Interviewer: The target is a cupin 2 conserved barrel domain-containing protein from Acaryochloris: MANLLEIVQKLSGGTSTWASEWVDNFNGNQVEIRVMRGAIANWHTHTDTDEMFVVLSDSVAIDTQNGSFNLVQNDCLVVKAGTQNRARTESTATLMTLISPTP

The starting binder is a nanobody of 124 residues: QVQLVETGGGLVQPGGSLRLSCTASGFTFRNYELNWVRQAPGKGLEWLSGISGLGKPTSYADSVKGRFTISRDNAKNTLYLQMNSLQPDDTAVYFCARLKDPDGPGEIDAMAYWGQGTQVTVSS

Predicted structure:
Amino acid sequence: MANLLEIVQKLSGGTSTWASEWVDNFNGNQVEIRVMRGAIANWHTHTDTDEMFVVLSDSVAIDTQNGSFNLVQNDCLVVKAGTQNRARTESTATLMTLISPTP
Amino acid sequence: QVQLVETGGGLVQPGGSLRLSCTASGFTFRNYELNWVRQAPGKGLEWLSGISGLGKPTSYADSVKGRFTISRDNAKNTLYLQMNSLQPDDTAVYFCARLKDPDGPGEIDAMAYWGQGTQVTVSS
């Protein structure tokens, strides 16, 4: 069992641009809490699996090859398999991510 | 095992051109952004360029923008760097590099897999 607020509080005590903590494995997805501070993830594609972003606080943009989605607290986005994407924020964002490990 | 192998380095005169290749294995190549990084003698690592898994977008450090072109051939699992208008201060060992996590931060400190490097020397 995990408490997401305790994980968020733990990660929020740092100053790095990127911090994450594993929560659990769910149907092949790694469920993680991520804190981003003025951070830009790499562009990537999961060819065979979807990935899910859940915004817990503040805001994040999800860029895709077909346009960008601006997510705020409580927004949820599923990026479908085969879609190139990246997360970025100019400020701070706390996310829960469900992402399948890639070969 | 993840493997990256650079080739194509050598000696070239100022103003010359060179094309580097990086052959990859042990992972699904098209899923990952790949990067070129160099290290000049006595200096730290310098990120040069990145390319997304689908081949676009690309990004470049200001020091090489307009002279270097990154590309990839996903059918051959190969990353390229075309280097034009080379100058003596481009002399370095050139590496291709990949992040541990495809969703990870786009920072040089987050790169976990490196090739052995290929030496480029620009001298008259």
């Amino acid at each position: 069992m995990a408490n997401l607020l305790e994980i968020v509080q733990k990660l929020s005590g740092g100053t790095s641009t990127w911090a994450s903590e594993w929560v659990d494995n769910f149907n092949g997805n790694q469920v993680e809490i991520r804190v981003m501070r003025g951070a830009i993830a790499n562009w990537h594609t999961h060819t065979d699996t979807d990935e899910m972003f859940v915004v817990l606080s503040d805001s994040v943009a999800i860029d895709t090859q077909n346009g960008s989605f601006n997510l705020v607290q409580n927004d949820c986005l599923v990026v479908k398999a085969g879609t190139q994407n990246r997360a970025r924020t100019e400020s701070t964002a706390t996310l829960m991510t469900l992402i399948s490990p890639t070969p | 095992q993840v493997q990256l192998v650079e080739t194509g380095g050598g000696l070239v005169q100022p103003g010359g051109s060179l094309r580097l290749s990086c052959t990859a294995s042990g992972f699904t190549f098209r899923n990952y952004e790949l990067n070129w990084v160099r290290q000049a003698p006595g200096k730290g690592l310098e990120w040069l360029s990145g390319i997304s898994g689908l081949g676009k977008p690309t990004s470049y450090a200001d020091s090489v923008k307009g002279r270097f072109t990154i590309s990839r051939d996903n059918a051959k699992n190969t990353l390229y760097l075309q280097m034009n208008s080379l100058q003596p201060d481009d002399t370095a060992v050139y590496f291709c590099a990949r992040l541990k996590d495809p969703d990870g931060p786009g920072e040089i400190d987050a790169m976990a897999y490196w090739g052995q490097g290929t030496q480029v020397t620009v001298s008259s």

Where do they meet?

Designer: Mostly along the target loop from Ile40 to Thr47, numbering each chain sequentially. The binder's CDR1 lies against that loop and target Thr102 and Pro103, while CDR2 meets target Trp43 and Gln84. CDR3 pairs with the loop's backbone and reaches target His44, His46, Thr17 and Trp18. All the structures and binding effects we discuss are computed rather than measured.

Interviewer: Each step alters the best design so far, the incumbent. How's binding affected by Gly53→Thr in CDR2?

Designer: Negatively, in the prediction. The glycine backbone hydrogen-bonds to target Gln84. With threonine, the binder can't be placed reliably, so there are no new contacts to explain the loss.

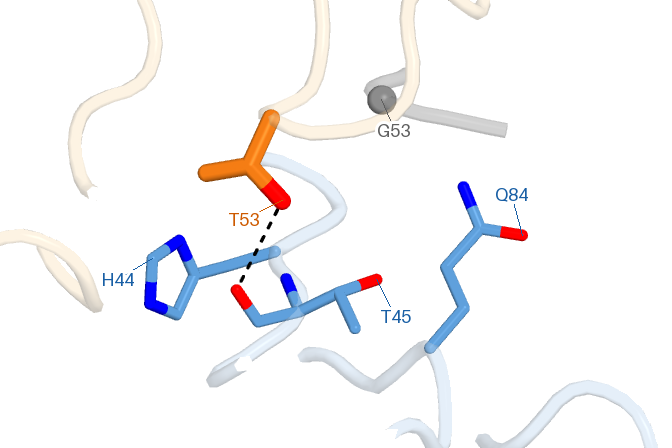
Gly53→Thr, with the old side chain in gray, the new one in orange, and target His44, Thr45 and Gln84 in blue. Throughout, dashed lines are the polar contacts of just the one model drawn; the description keeps to bonds found in a majority of the models.

Interviewer: Is binding preserved with Pro102→Gln in CDR3?

Designer: Yes, predicted binding is essentially preserved. Proline only grazes the target, whereas glutamine rests against target His44 and His46 and hydrogen-bonds to Asn42, Thr45, His46 and Thr102. Meanwhile CDR1 loses contacts with target Thr102 and Pro103. The incumbent stays.

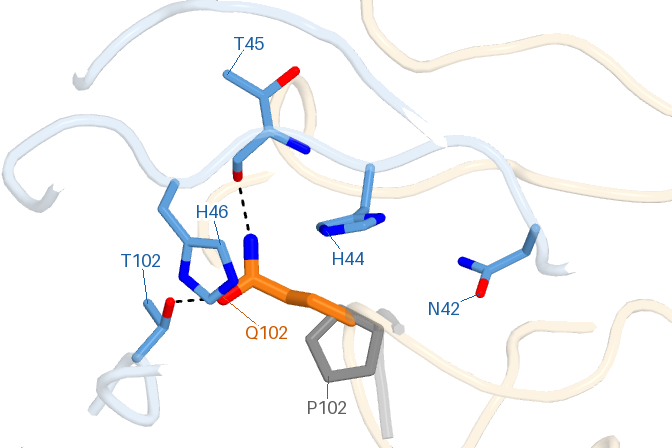
Pro102→Gln among target Asn42, His44, Thr45, His46 and Thr102.

Interviewer: True or false: the CDR1 variant Thr28→Phe and the incumbent bind about equally?

Designer: True, as modelled, so threonine stays. Phenylalanine still leans on target Pro103 but gives up threonine's hydrogen bonds to it, which suggests those bonds contribute little.

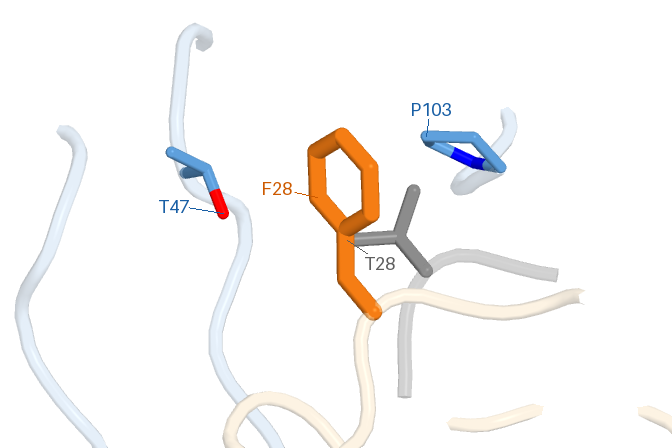
Thr28→Phe with target Thr47 and Pro103.

Interviewer: Does Glu33→Phe in CDR1 enhance binding?

Designer: No, it's predicted to reduce binding. Glutamate sits against target Asn42 and hydrogen-bonds to the backbone of Trp43. A phenyl ring can't supply that bond, a plausible cause, though the variant has no dependable structure to confirm it.

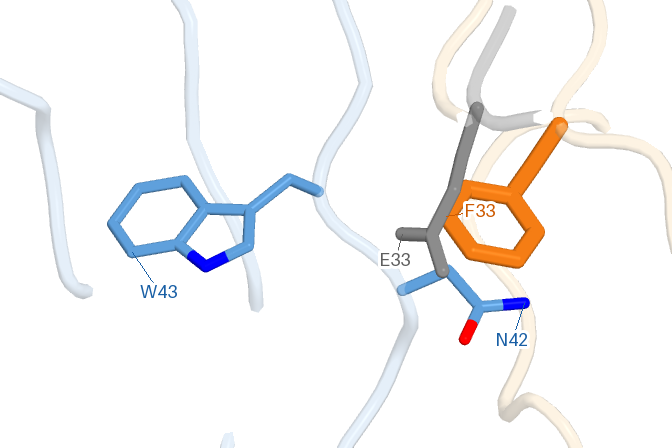
Glu33→Phe beside target Asn42 and Trp43.

Interviewer: What does Asn31→Arg, also in CDR1, do to binding?

Designer: It weakens predicted binding. Asparagine pairs backbone to backbone with target Thr45 and nestles against Thr45 and Thr102. Arginine may be too long for that spot, but where this variant sits is uncertain.

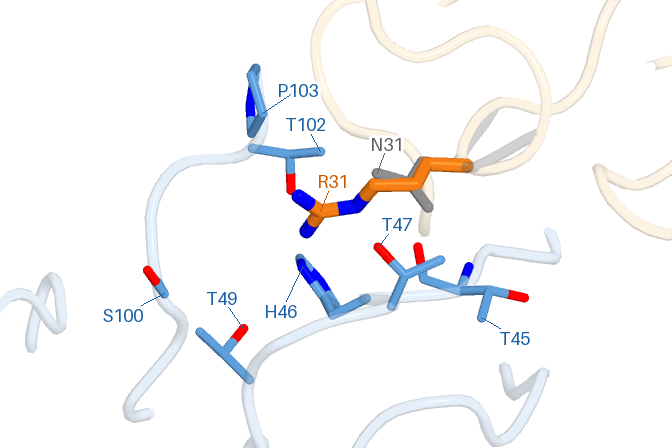
Asn31→Arg laid onto the incumbent's pose, near target Thr45, His46, Thr47 and Thr102.

Interviewer: Does binding hold up with Pro57→Trp in CDR2?

Designer: No, it's expected to fall. Proline's compact ring rests on target Trp43. Tryptophan adds bulk and removes a backbone constraint, and either could matter, since no trustworthy arrangement emerges to tell them apart.

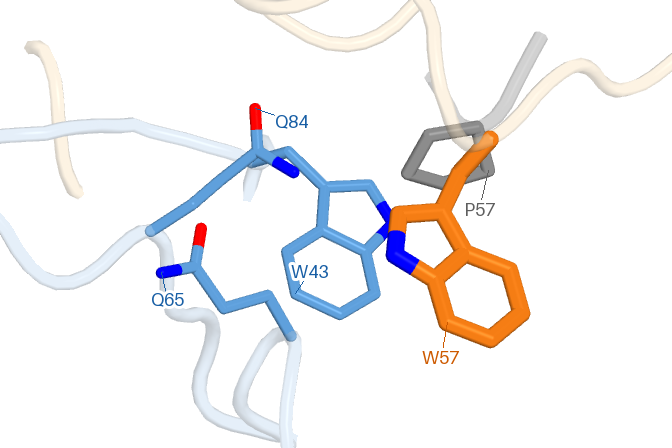
Pro57→Trp with target Trp43, Gln65 and Gln84.

Interviewer: Claim: Asn31→Tyr leaves binding about level with the incumbent. True or false?

Designer: False; the variant is predicted to bind worse. Asparagine's fit against target Thr45 gives way to an unresolved placement. As with arginine, I suspect the side chain is too large where the two backbones run close.

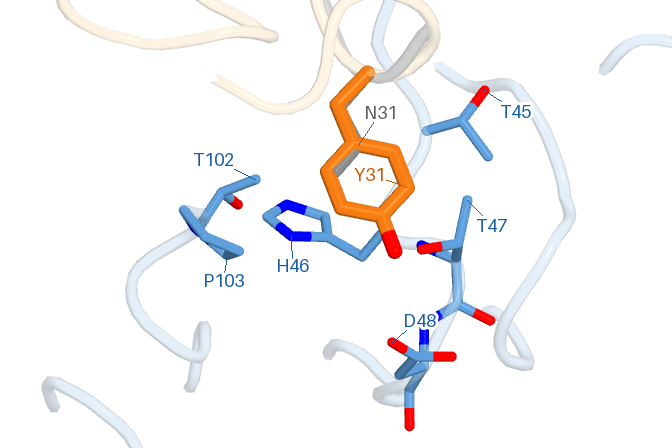
Asn31→Tyr laid onto the incumbent's pose, near target Thr45, His46, Thr47 and Asp48.

Interviewer: Does Pro102→Leu strengthen binding?

Designer: Yes, the predicted gain is large, and this becomes the incumbent. Where proline hardly made contact, leucine packs against target His44, His46 and Thr102. Its backbone and that of binder Gly104 gain hydrogen bonds to target Asn42, while CDR1 loses contacts with target Thr102 and Pro103.

Glutamine brings those same Asn42 bonds and CDR1 losses without benefit, so the side chain probably makes the difference. Leucine can cover the histidine rings without the cost of stripping water from an amide.

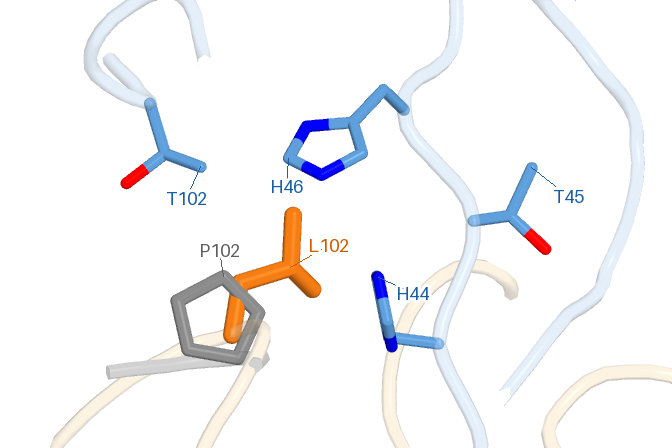
Pro102→Leu among target His44, Thr45, His46 and Thr102.

Interviewer: With Leu102 in the binder, how's binding affected by Gly53→Thr?

Designer: Negatively again, the prediction says. Threonine keeps the backbone bond to target Gln84, adds hydrogen bonds to Thr45 and Gln84, and touches His44. But binder Lys56 loses its bond to target Gln84, binder Pro57 leaves target Trp43, and binder Leu102 loses its bond to target Asn42. Making room for a side chain seems to unsettle the surrounding fit.

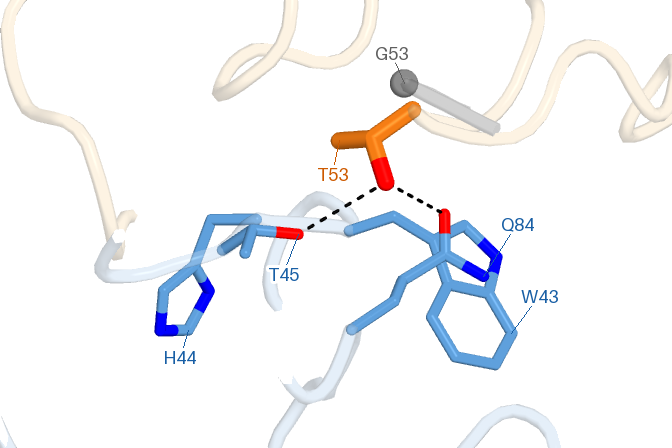
Gly53→Thr with target Trp43, His44, Thr45 and Gln84.

Interviewer: Is binding maintained in the Pro57→Phe variant?

Designer: No, computed binding is reduced. Phenylalanine keeps the contact with target Trp43 and reaches Gln65, but its neighbours rearrange. Binder Leu54 loses target Gln65, and binder Lys56 trades its bond to target Gln84 for one to the Gln65 backbone. Together with tryptophan's result, that suggests proline suits this loop's shape better than a large aromatic.

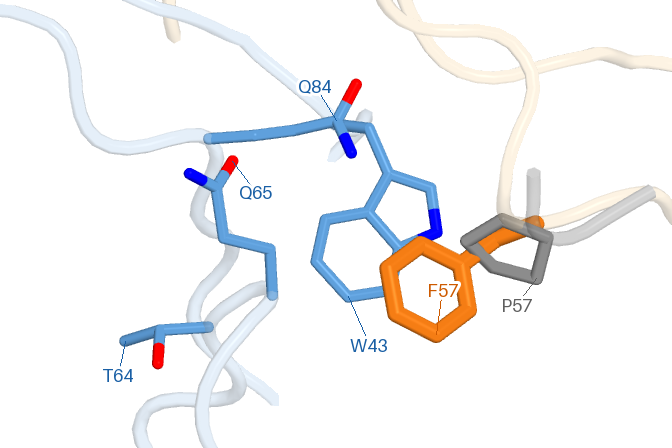
Pro57→Phe near target Trp43, Thr64, Gln65 and Gln84.

Interviewer: True or false: Asp103→Thr in CDR3 makes little difference to binding?

Designer: False; modelled binding is worse. In the incumbent, aspartate forms a salt bridge with target Arg34, although it also lies near the negative Glu51. Threonine stays against target His44 and hydrogen-bonds to Asn42, but that apparently doesn't repay the lost charge pair.

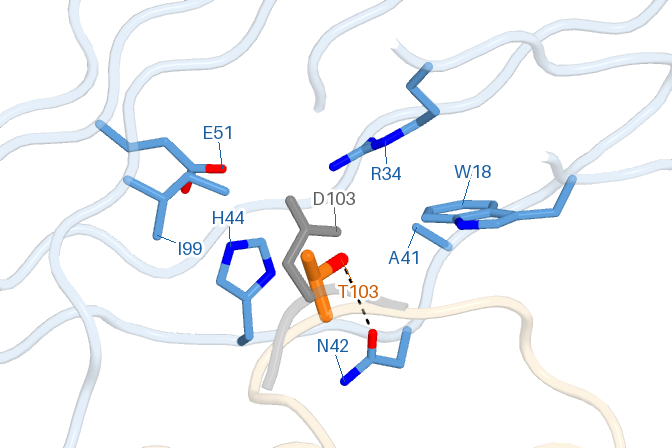
Asp103→Thr with target Arg34, Asn42, His44, Glu51 and Ile99.

Interviewer: Does Gly106→Ala in CDR3 improve binding?

Designer: Yes, it improves predicted binding and is carried forward with Leu102. The backbone hydrogen bond to target Ile40 survives, and the new methyl group meets target Asn42. Alanine may also steady the loop, being less flexible than glycine.

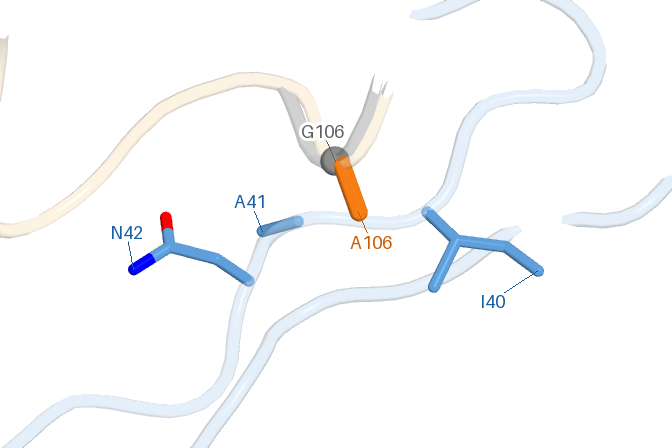
Gly106→Ala beside target Ile40, Ala41 and Asn42.

Interviewer: How does binding respond to Gly53→Arg?

Designer: It's predicted to drop sharply. Glycine's backbone bonds to target Gln84, whereas the arginine variant finds no convincing position on the target. Given both threonine results, there is probably little room for a side chain here.

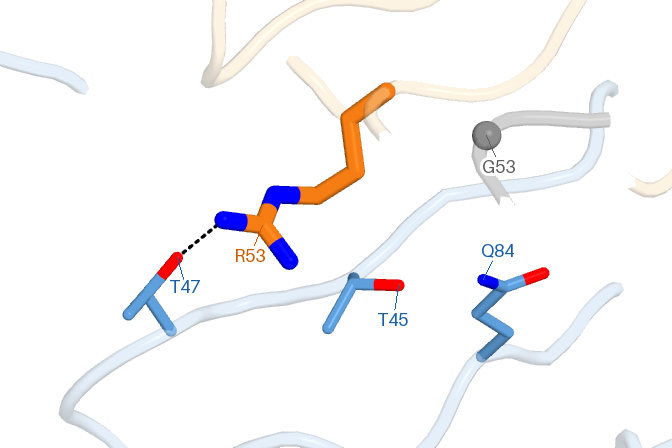
Gly53→Arg with target Thr45, Thr47 and Gln84.

Interviewer: Is binding retained with Arg30→Gln in CDR1?

Designer: Yes, it's computed to be much the same, and the incumbent stands. Arginine only brushes target Thr47 and glutamine makes no lasting contact, so little seems to be at stake.

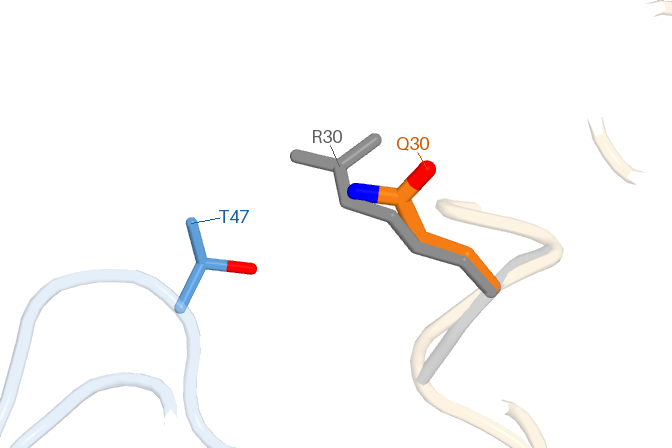
Arg30→Gln and target Thr47.

Interviewer: Claim: with Ala106 now in the binder, the Asp103→Thr variant and the incumbent bind about equally.

Designer: False; the variant is predicted to bind far worse. Again the salt bridge to target Arg34 is exchanged for a hydrogen bond to Asn42. This time binder Ala106 also loses its packing against that asparagine, which may explain the larger penalty.

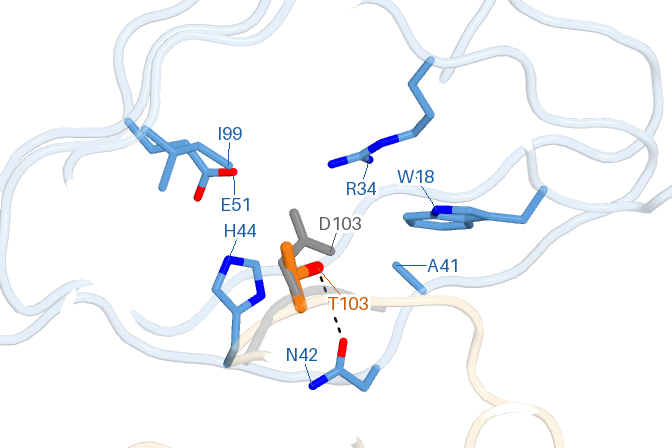
Asp103→Thr among target Trp18, Arg34, Asn42, His44 and Glu51.

Interviewer: Does Leu99→Phe in CDR3 enhance binding?

Designer: Yes, modelled binding improves, and Phe99 joins the incumbent. Both side chains lie against target Asn42, but with phenylalanine the backbone of binder Asp101 gains a hydrogen bond to it too. The flat ring may help settle CDR3 around that residue.

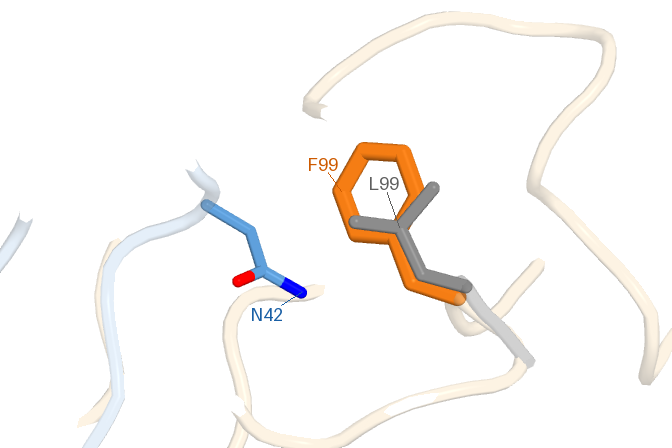
Leu99→Phe beside target Asn42.

Interviewer: What's the effect of Asp103→His?

Designer: Predicted binding weakens, so aspartate stays. Histidine keeps the packing against target His44 and Ile99, extends it to His46 and Glu51, and hydrogen-bonds to both histidines and the glutamate. Yet like threonine it loses the salt bridge to target Arg34, which appears to outweigh the added contacts.

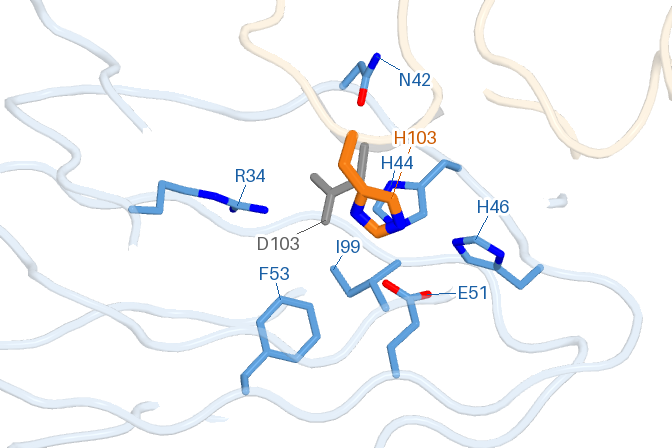
Asp103→His with target Arg34, His44, His46, Glu51 and Ile99.

Interviewer: Is binding preserved with Asn31→Ser?

Designer: Yes, essentially, in the prediction, and the incumbent is unchanged. Serine loses asparagine's packing against target Thr45 but keeps its hydrogen bonds to the Thr45 backbone and to Thr47. Set beside arginine and tyrosine, this suggests a small polar residue is what fits.

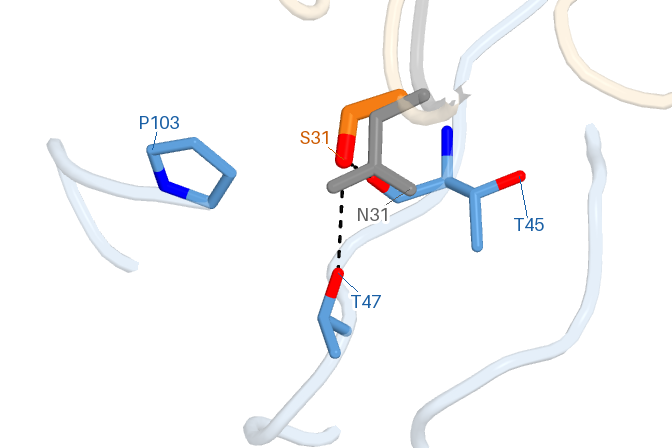
Asn31→Ser near target Thr45, Thr47 and Pro103.

Interviewer: True or false: the CDR3 variant Glu107→Leu binds about as well as the incumbent?

Designer: True, as computed, so glutamate stays. Its hydrogen bond to target Thr17 becomes a glancing contact with leucine. That bond probably adds little, perhaps because water competes for it.

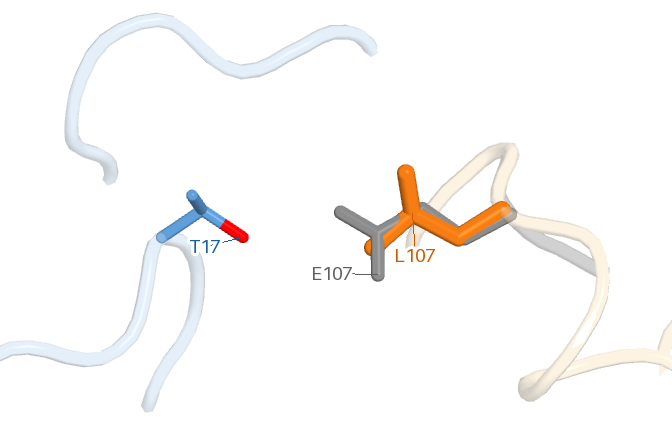
Glu107→Leu and target Thr17.

Interviewer: Which design comes out best overall?

Designer: The one carrying Leu99→Phe/Pro102→Leu/Gly106→Ala, all in CDR3. It's predicted to bind far better than the start, with a confidently modelled interface. Its sequence is: QVQLVETGGGLVQPGGSLRLSCTASGFTFRNYELNWVRQAPGKGLEWLSGISGLGKPTSYADSVKGRFTISRDNAKNTLYLQMNSLQPDDTAVYFCARFKDLDGPAEIDAMAYWGQGTQVTVSS

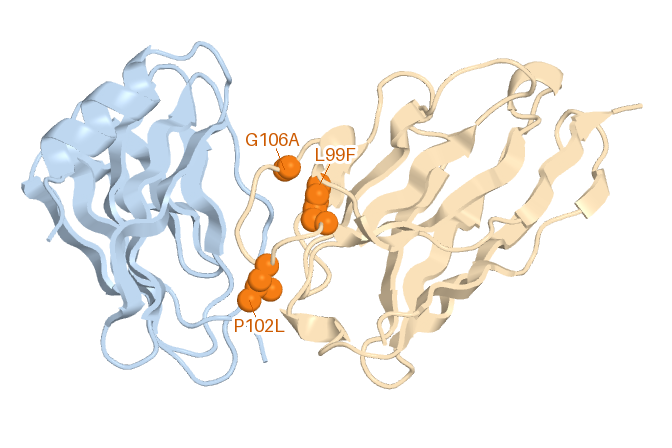
The whole final complex, with the target pale blue, the binder pale orange, and the side chains of Leu99→Phe/Pro102→Leu/Gly106→Ala as orange spheres.

Interviewer: So what does this target want from a binder?

Designer: The predictions favor a CDR3 that hydrogen-bonds through its backbone to target Ile40 and Asn42, with nonpolar side chains packed nearby. That means leucine at binder position 102 against target His44 and His46, and phenylalanine at 99 and alanine at 106 against target Asn42. They also favor aspartate at binder 103, paired with target Arg34.

Elsewhere in the binder, they favor a small polar residue at 31 along target Thr45, glutamate at 33 and proline at 57 against target Trp43, and glycine at 53 beside target Gln84. Binder positions 28, 30 and 107 each tolerate the one change tried.

They argue against bulky replacements at binder 31, 33 and 57, adding a side chain at 53, and giving up the negative charge at 103. Extra contacts at one residue are a poor guide when they cost the salt bridge or disturb the fit of its neighbours.